# Fitting a helical minibinder to an acidic surface

The binder covers a largely acidic surface on a DUF6891 domain-containing protein from Pimelobacter. Aspartates and glutamates project from the target's helices and loops, with glutamines, a tyrosine and two cysteines among them.

Target sequence: MRPFWKKRPPVERPARPATTEAEVREHAEAVVHAGFLDLADAVEQVTEYFDGDGPPTARVEQIVRAAWAARAVAVGSGSGTDDHARLASAFAALAGDGIVGRMDFTCCQTCGHAEIDDERGPARDERGYTFFHQQDTERIADGRLYLAYGAFDREVAEEEIAGTVVDRLRAQGLTVAWDGETTSRIEVEIGDWRKPLPA

Starting minibinder, 80 residues: NDEEDEEFAERIKQKAKKIRQHIRTLMHIEMEKVQRFLGSGEVTEEGTEEFMKQMAKRIKKNMKKTKKRIKALLEEVANH

Backbone model:
Amino acid sequence: MRPFWKKRPPVERPARPATTEAEVREHAEAVVHAGFLDLADAVEQVTEYFDGDGPPTARVEQIVRAAWAARAVAVGSGSGTDDHARLASAFAALAGDGIVGRMDFTCCQTCGHAEIDDERGPARDERGYTFFHQQDTERIADGRLYLAYGAFDREVAEEEIAGTVVDRLRAQGLTVAWDGETTSRIEVEIGDWRKPLPA
Amino acid sequence: NDEEDEEFAERIKQKAKKIRQHIRTLMHIEMEKVQRFLGSGEVTEEGTEEFMKQMAKRIKKNMKKTKKRIKALLEEVANH
């Protein structure tokens, strides 16, 4: 019987193709789209993402600056209430329901759940929370946004918090899907996001 | 006065949160690179050594950037 840890010969595999300028552009567009990063931060984030892989850092910066400029024009060309404004109005209404809402909050769900307690007001009487994090923000360019949620008090059902979030989002005219299970996040369809880029 | 001090304190709090966000963003980027490396055909003794070397260089560079950001923030507080 052979030991299961017996070493196999190394498998030679072809080198991964170098990252293209088109791939850099696609990522830069996703990063700048939602309007939460200023230009310097967008440049830093995209250049760090591709550091050591693909085009030179100076070229990556040029691509980010071009994506920024194109996005600024696109945002300025629209009119009427956009989906960012609808979301902001829903979050304002949620504050009246005792629910803390935060956009582009932390980098991941785990950090967001751990840190959202720090966002409570001085009275600390909120019932629950909802947020989307930076990785969710990067998917807004694809028309989808996922909201995490929870309760601050064990006596408050997380289903009640999620249901209230869904109701406030729908009241603002957003298209929202949630299967009713607290193991699932709330999905918001984004069709027209025009948050102004930070100066 | 108290209003100016409160506005200053809020600006400092927001700048500190931004530094924390930068740190977490850079950490997440490194974890994505680890995941891509682990899924690559380059997980060999030599490939792993080179990957770790490049990762260490990026982390060192980004620690220097973070230190500069924290220092600038602390100097702003000291000069208030």

The binder's first helix runs from target E115 and E119, past C107 and Q135, to Y49. Its second helix faces target E44, E48 and D51. All structures and outcomes here come from computer prediction, and none is measured in an experiment. Each variant is made from, and compared with, the parent sequence, meaning the best design so far.

## 1. H28N/R36D

Does H28N/R36D undermine what the parent sequence already does well?

Prediction: Yes, severely, and the parent stays.

In the parent's first helix, H28 rests against and hydrogen-bonds to target Q135, while R36 hydrogen-bonds to target Y49. The variant cannot be placed reliably on the target. Adding a carboxylate near an acidic surface may hurt, but so may losing the histidine ring.

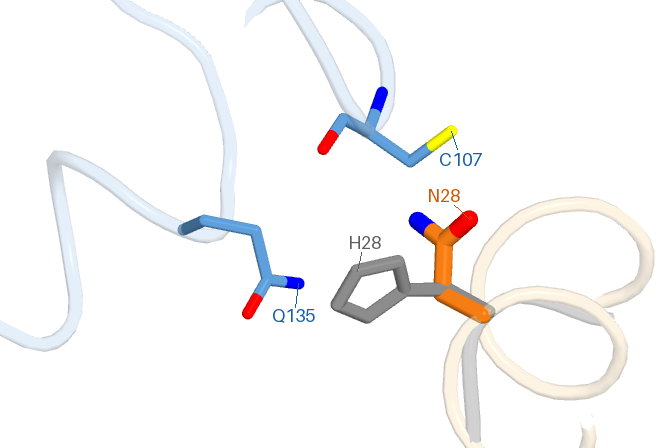
H28N laid onto the parent's pose near target C107 and Q135, with the old side chain gray, the new one orange and target residues blue. Only one of the repeated predictions is pictured each time, with dashes for its possible hydrogen bonds; only those that persist from model to model count as bonds in the text.

## 2. K18E/R24F

Does the K18E/R24F variant bind less well than the parent sequence?

Prediction: Yes, its computed binding is far weaker, so it is dropped.

On the first helix, binder K18 forms salt bridges with target D38 and D41. Binder R24 lies against target C107 and C111 and pairs with E115. No trustworthy pose emerges, but neither replacement could make those salt bridges, and glutamate would probably repel the aspartates.

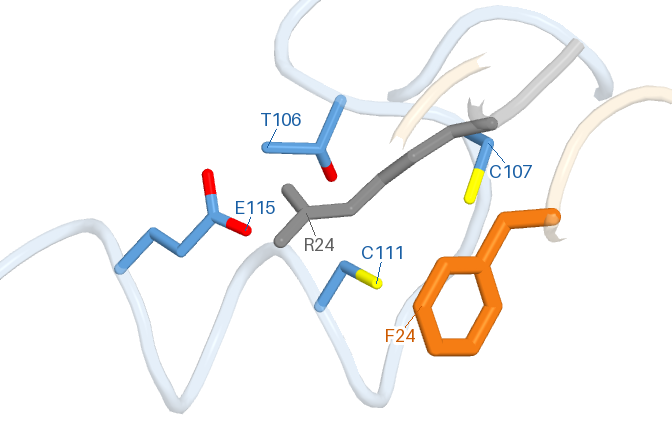
R24F beside target T106, C107, C111 and E115.

## 3. K18R/E42A

Should K18R/E42A be considered a gain-of-binding variant?

Prediction: No, it is expected to lose binding and is set aside.

Arginine preserves the charge that binder K18 offers target D38 and D41, and binder loop residue E42 only grazes target R16. Both swaps look mild, yet the variant has no dependable placement. The contacts do not explain the loss.

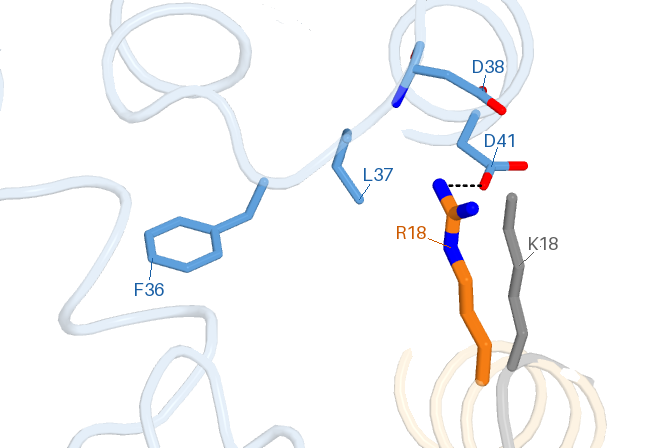
K18R near target F36, L37, D38 and D41.

## 4. Q21N/T25L

Would one anticipate Q21N/T25L to bind less well than the parent sequence?

Prediction: Yes, weaker binding is anticipated, and neither swap is kept.

Midway along the first helix, binder T25 touches target Q45 and hydrogen-bonds to Q134. Leucine keeps the Q45 contact but lacks the hydroxyl for that bond, a plausible cost. Binder position 21 only brushes the target with either amide, though its swap may also contribute.

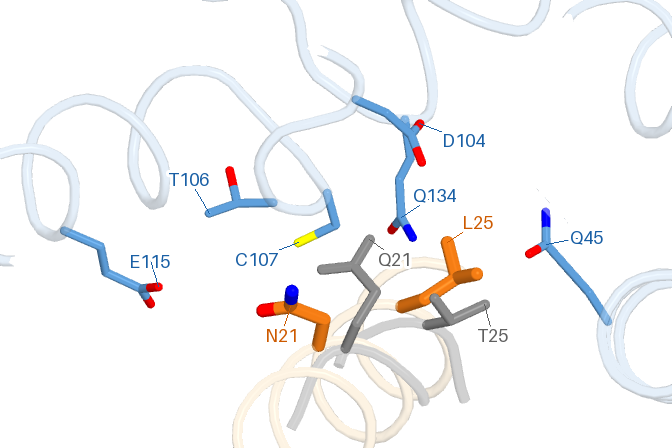
T25L and Q21N among target Q45, D104, T106, E115 and Q134.

## 5. H22K/N62Y

Does H22K/N62Y undermine the parent sequence's existing strengths?

Prediction: No, it builds on them and becomes the new parent.

On the first helix, binder H22 hydrogen-bonds to target D41, whereas K22 forms salt bridges with both D41 and E44. A flexible cation seems well suited to these neighboring acids. On the second helix, N62Y trades a hydrogen bond to target E48 for packing against it. Either swap could supply the gain.

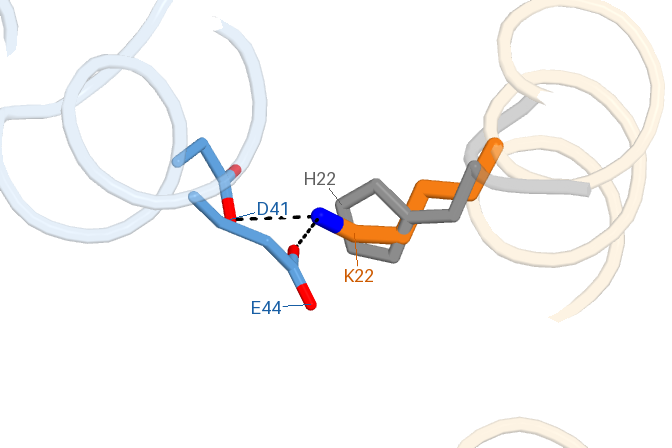
H22K with target D41 and E44.

## 6. Y62H/K65A

Does the Y62H/K65A variant bind the target less well than its parent?

Prediction: Yes, modelled binding weakens, so the binder retains Y62 and K65.

Histidine still lies against target E48, as tyrosine does. Alanine, however, removes the second helix's salt bridges from K65 to target E44 and E48. That is the likelier cause, even though binder K61 picks up a bridge to target E48.

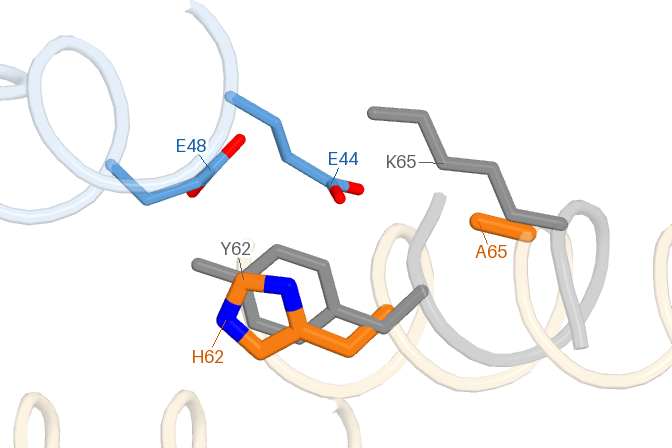
K65A and Y62H opposite target E44 and E48.

## 7. H28F/R58L

Should H28F/R58L count as a gain-of-binding variant?

Prediction: No, predicted binding falls sharply, and the parent stands.

Binder F28 contacts target Q134, Q135 and E138 but cannot make histidine's hydrogen bond to Q135. On the second helix, L58 loses arginine's contact with target D51. The binder shifts, and its K17 and R20 lose their salt bridges. The new packing apparently fails to compensate.

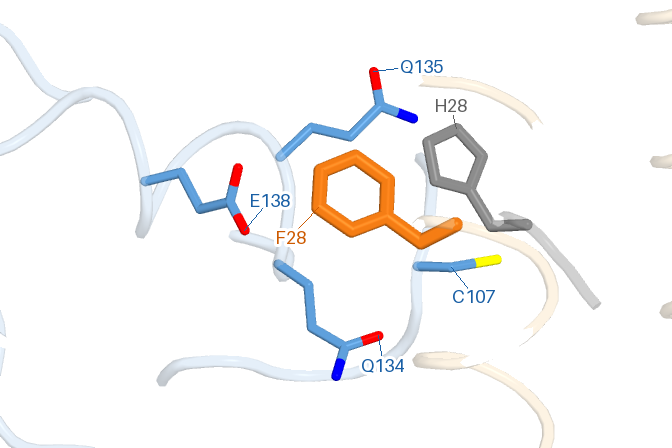
H28F near target C107, Q134, Q135 and E138.

## 8. R24H/Q54G

Would one anticipate weaker binding from R24H/Q54G than from the parent sequence?

Prediction: No, one would anticipate better binding, and both swaps carry forward.

Binder H24 keeps arginine's packing against target C107 and C111, and replaces the salt bridge to E115 with a hydrogen bond. A compact polar ring may suit this partly nonpolar patch. Position 54, on the binder's second helix, has no lasting target contact before or after, although an indirect effect remains possible.

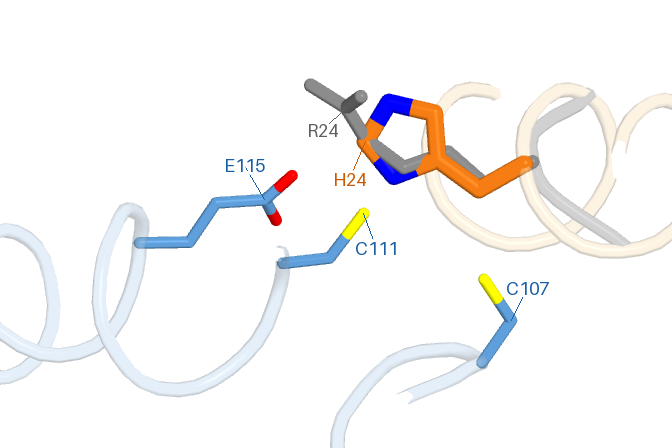
R24H beside target C107, C111 and E115.

## 9. E42R/Y62I

Does E42R/Y62I undermine what the parent sequence does well?

Prediction: Yes, by a wide margin, so it is discarded.

In the binder's loop, R42 loses glutamate's faint contact with target A15 and R16, while binder I62 still meets target E48. Elsewhere, binder K22 exchanges target E44 and E48 for D41, binder T25 loses its bond to target Q134, and binder E30 approaches the like-charged target E48. These indirect changes may account for the decline.

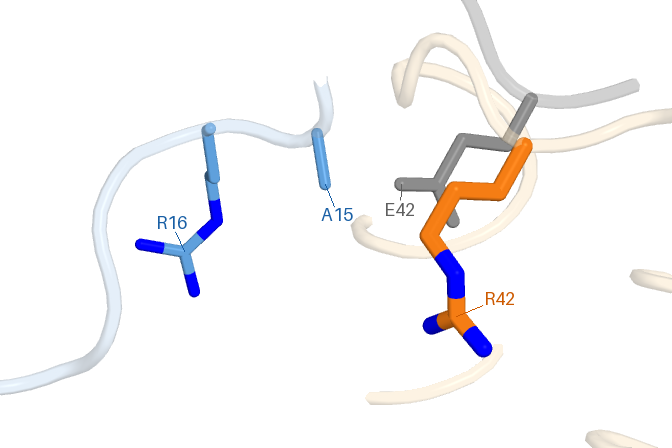
E42R near target A15 and R16.

## 10. E42Y/R58K

Does E42Y/R58K bind less well than the parent sequence?

Prediction: Yes, it is computed to bind far less well and is not adopted.

Binder Y42 settles against target R13 and P14, hydrogen-bonding to the P14 backbone. Binder K58 keeps its contact with target D51 and adds salt bridges to E48 and D51. Meanwhile, binder K33 and K61 lose their bonds to target D51. The new contacts may displace more useful ones, but they do not readily explain so large a drop.

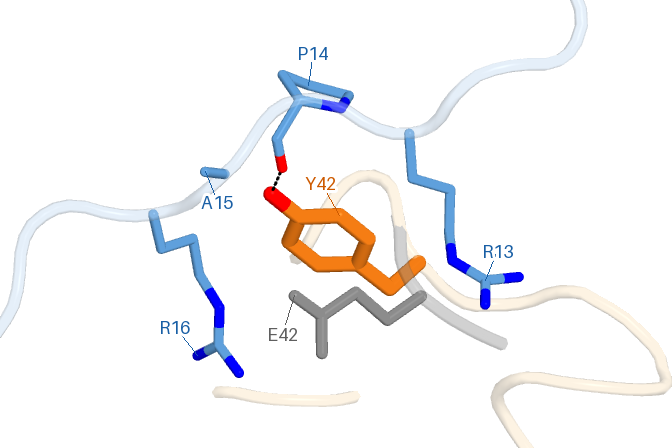
E42Y alongside target R13, P14, A15 and R16.

## 11. K18H/K33Y

Should K18H/K33Y be regarded as a gain-of-binding variant?

Prediction: No, a large loss of binding is expected, and both lysines stay.

In this parent, binder K18 only skims target D41. Farther along the first helix, K33 leans on target Y49 and hydrogen-bonds to the backbone of E48 and D51. The variant's pose is too uncertain to read, but a rigid tyrosine probably cannot reproduce those backbone bonds.

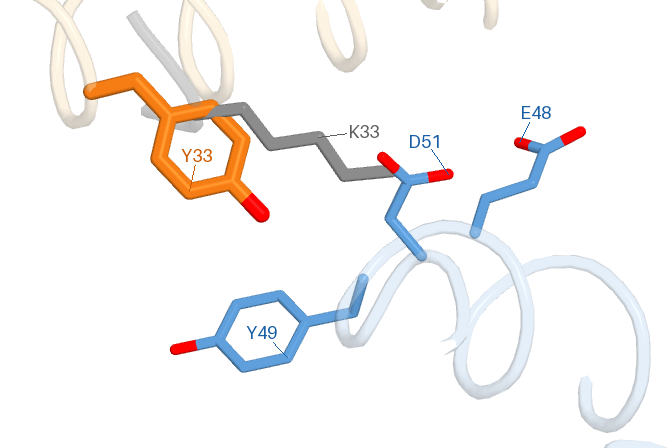
K33Y near target E48, Y49 and D51.

## 12. G39A/H80Y

Would one anticipate G39A/H80Y to bind less well than its parent?

Prediction: No, comparable binding is anticipated, and the parent is retained.

Binder position 39 sits late in the first helix, and position 80 ends the chain. Neither holds a persistent target contact before or after, which fits the neutral result.

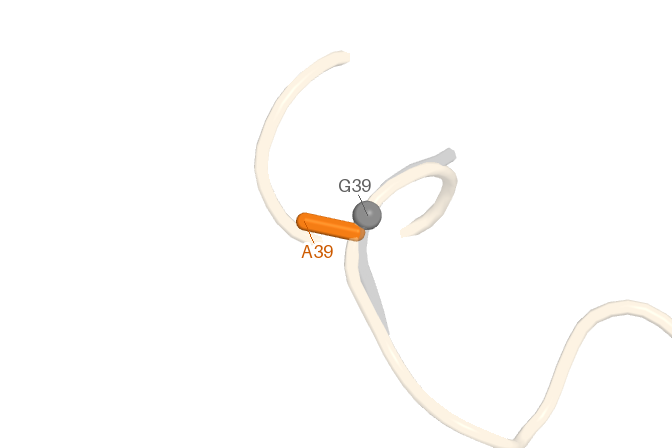
G39A, with no target residue close enough to be drawn.

## 13. L26N/R58Q

Does L26N/R58Q undermine the parent sequence's fit to the target?

Prediction: Yes, greatly, and the parent is unchanged.

Binder L26, on the first helix, rests on target E48, and binder R58 rests on target D51. No reliable arrangement is found for the variant. Losing arginine's long, charged side chain could matter, as earlier swaps there suggest, but its effect is not isolated.

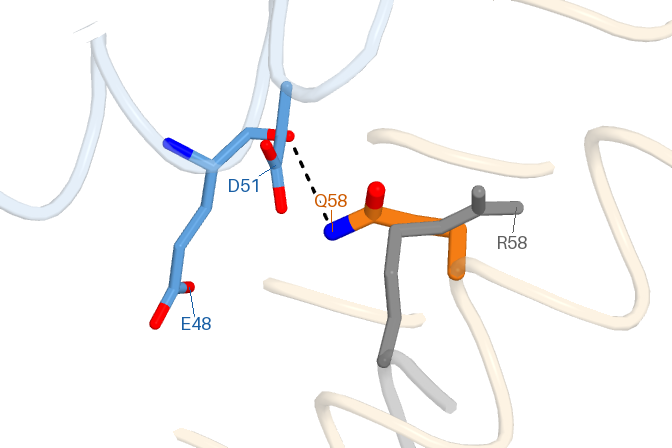
R58Q beside target E48 and D51.

## 14. L26R/E32L

Does the L26R/E32L variant bind less well than its parent?

Prediction: Yes, modelled binding is much weaker, so both swaps are dropped.

Binder R26 adds a salt bridge to target E48. On the same helix, L32 still touches target Y49 but loses glutamate's hydrogen bond to it. The binder moves, and its K22 gives up target E44 and E48 for D41. The bulky arginine may be competing with that lysine.

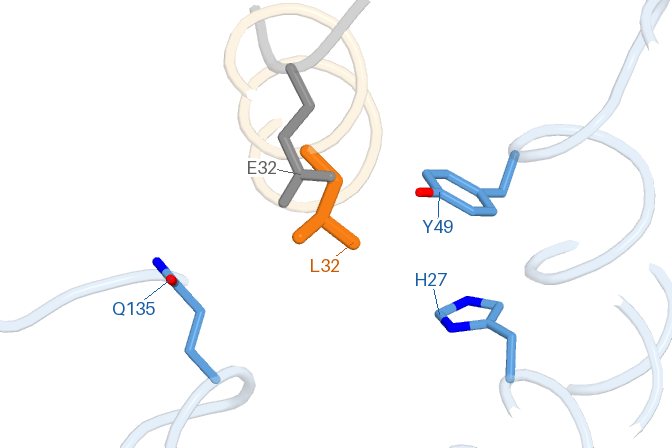
E32L among target H27, Y49 and Q135.

## 15. Q21R/L26S

Should Q21R/L26S be considered a gain-of-binding variant?

Prediction: Yes, it gains predicted binding and becomes the parent sequence.

Binder R21 preserves glutamine's hydrogen bond to the target D104 backbone and its packing against T106, and adds a salt bridge to D104. Binder S26 replaces leucine's packing with a hydrogen bond to target E48. Binder K13 also gains a bridge to target D118. Both swaps plausibly suit their acidic neighbors, so neither takes sole credit.

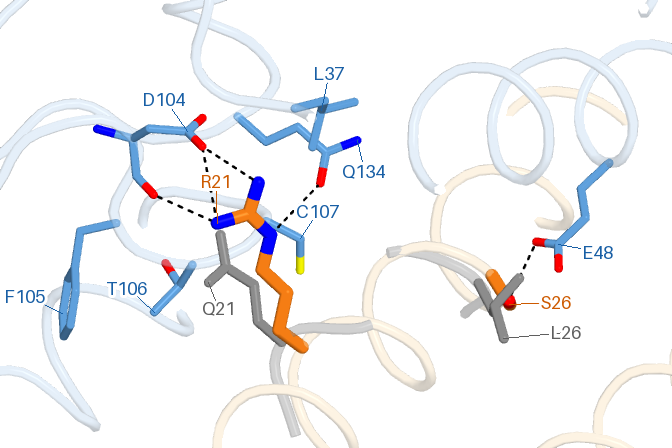
Q21R and L26S with target residues including E48, D104, T106 and Q134.

## 16. S26E/E32A

Would one anticipate S26E/E32A to bind less well than the parent sequence?

Prediction: No, similar binding is expected, and the parent stays.

Binder E26 lies against target E48 in place of serine's hydrogen bond, bringing negative charge close to target E44 and E48. Binder A32 loses the bond to target Y49. Both changes look unfavorable, and the contacts leave their tolerance unexplained, though neither hydrogen bond appears essential.

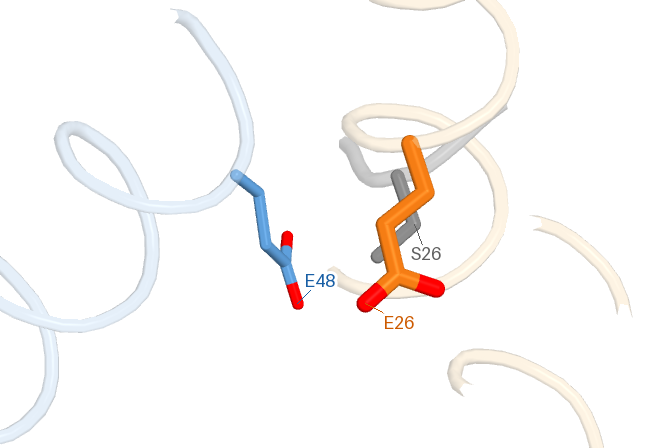
S26E beside target E48.

## What the target wants from a binder

The best design overall is variant 15, carrying Q21R/H22K/R24H/L26S/Q54G/N62Y. It is predicted to bind far better than the start, with a confidently modelled interface.

Final sequence: NDEEDEEFAERIKQKAKKIRRKIHTSMHIEMEKVQRFLGSGEVTEEGTEEFMKGMAKRIKKYMKKTKKRIKALLEEVANH

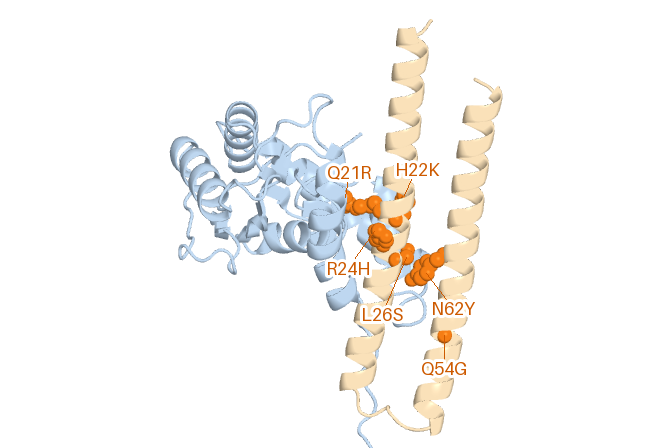
The whole final complex, with the target pale blue, the binder pale orange and side chains that differ from the start as orange spheres.

The predictions favor long, positive side chains facing the target's acids. On the first helix, binder K13, K17 and R20 cover target E115, D118 and E119, binder R21 reaches target D104, and binder K18 and K22 cover target D41 and E44. On the second, R58, K61, K65 and R69 line target E44, E48 and D51, with the ring of binder Y62 against E48.

Between these charges, the favored side chains are compact and polar: binder H24 against the target's cysteines, a hydroxyl at binder position 25 for target Q134, and the original histidine at 28. Binder I29 and K33 pack around target Y49, with the lysine also bonding to the target backbone. Position 26 accepts serine or glutamate in the combinations tried.

The predictions argue against stripping charge from binder positions 33, 36 and 65, or making 25 and 28 hydrophobic. Every variant replacing binder K18, E42 or R58 also fares worse, even when charge is preserved or contacts are added. Because all swaps come in pairs, these preferences for individual positions remain inferences.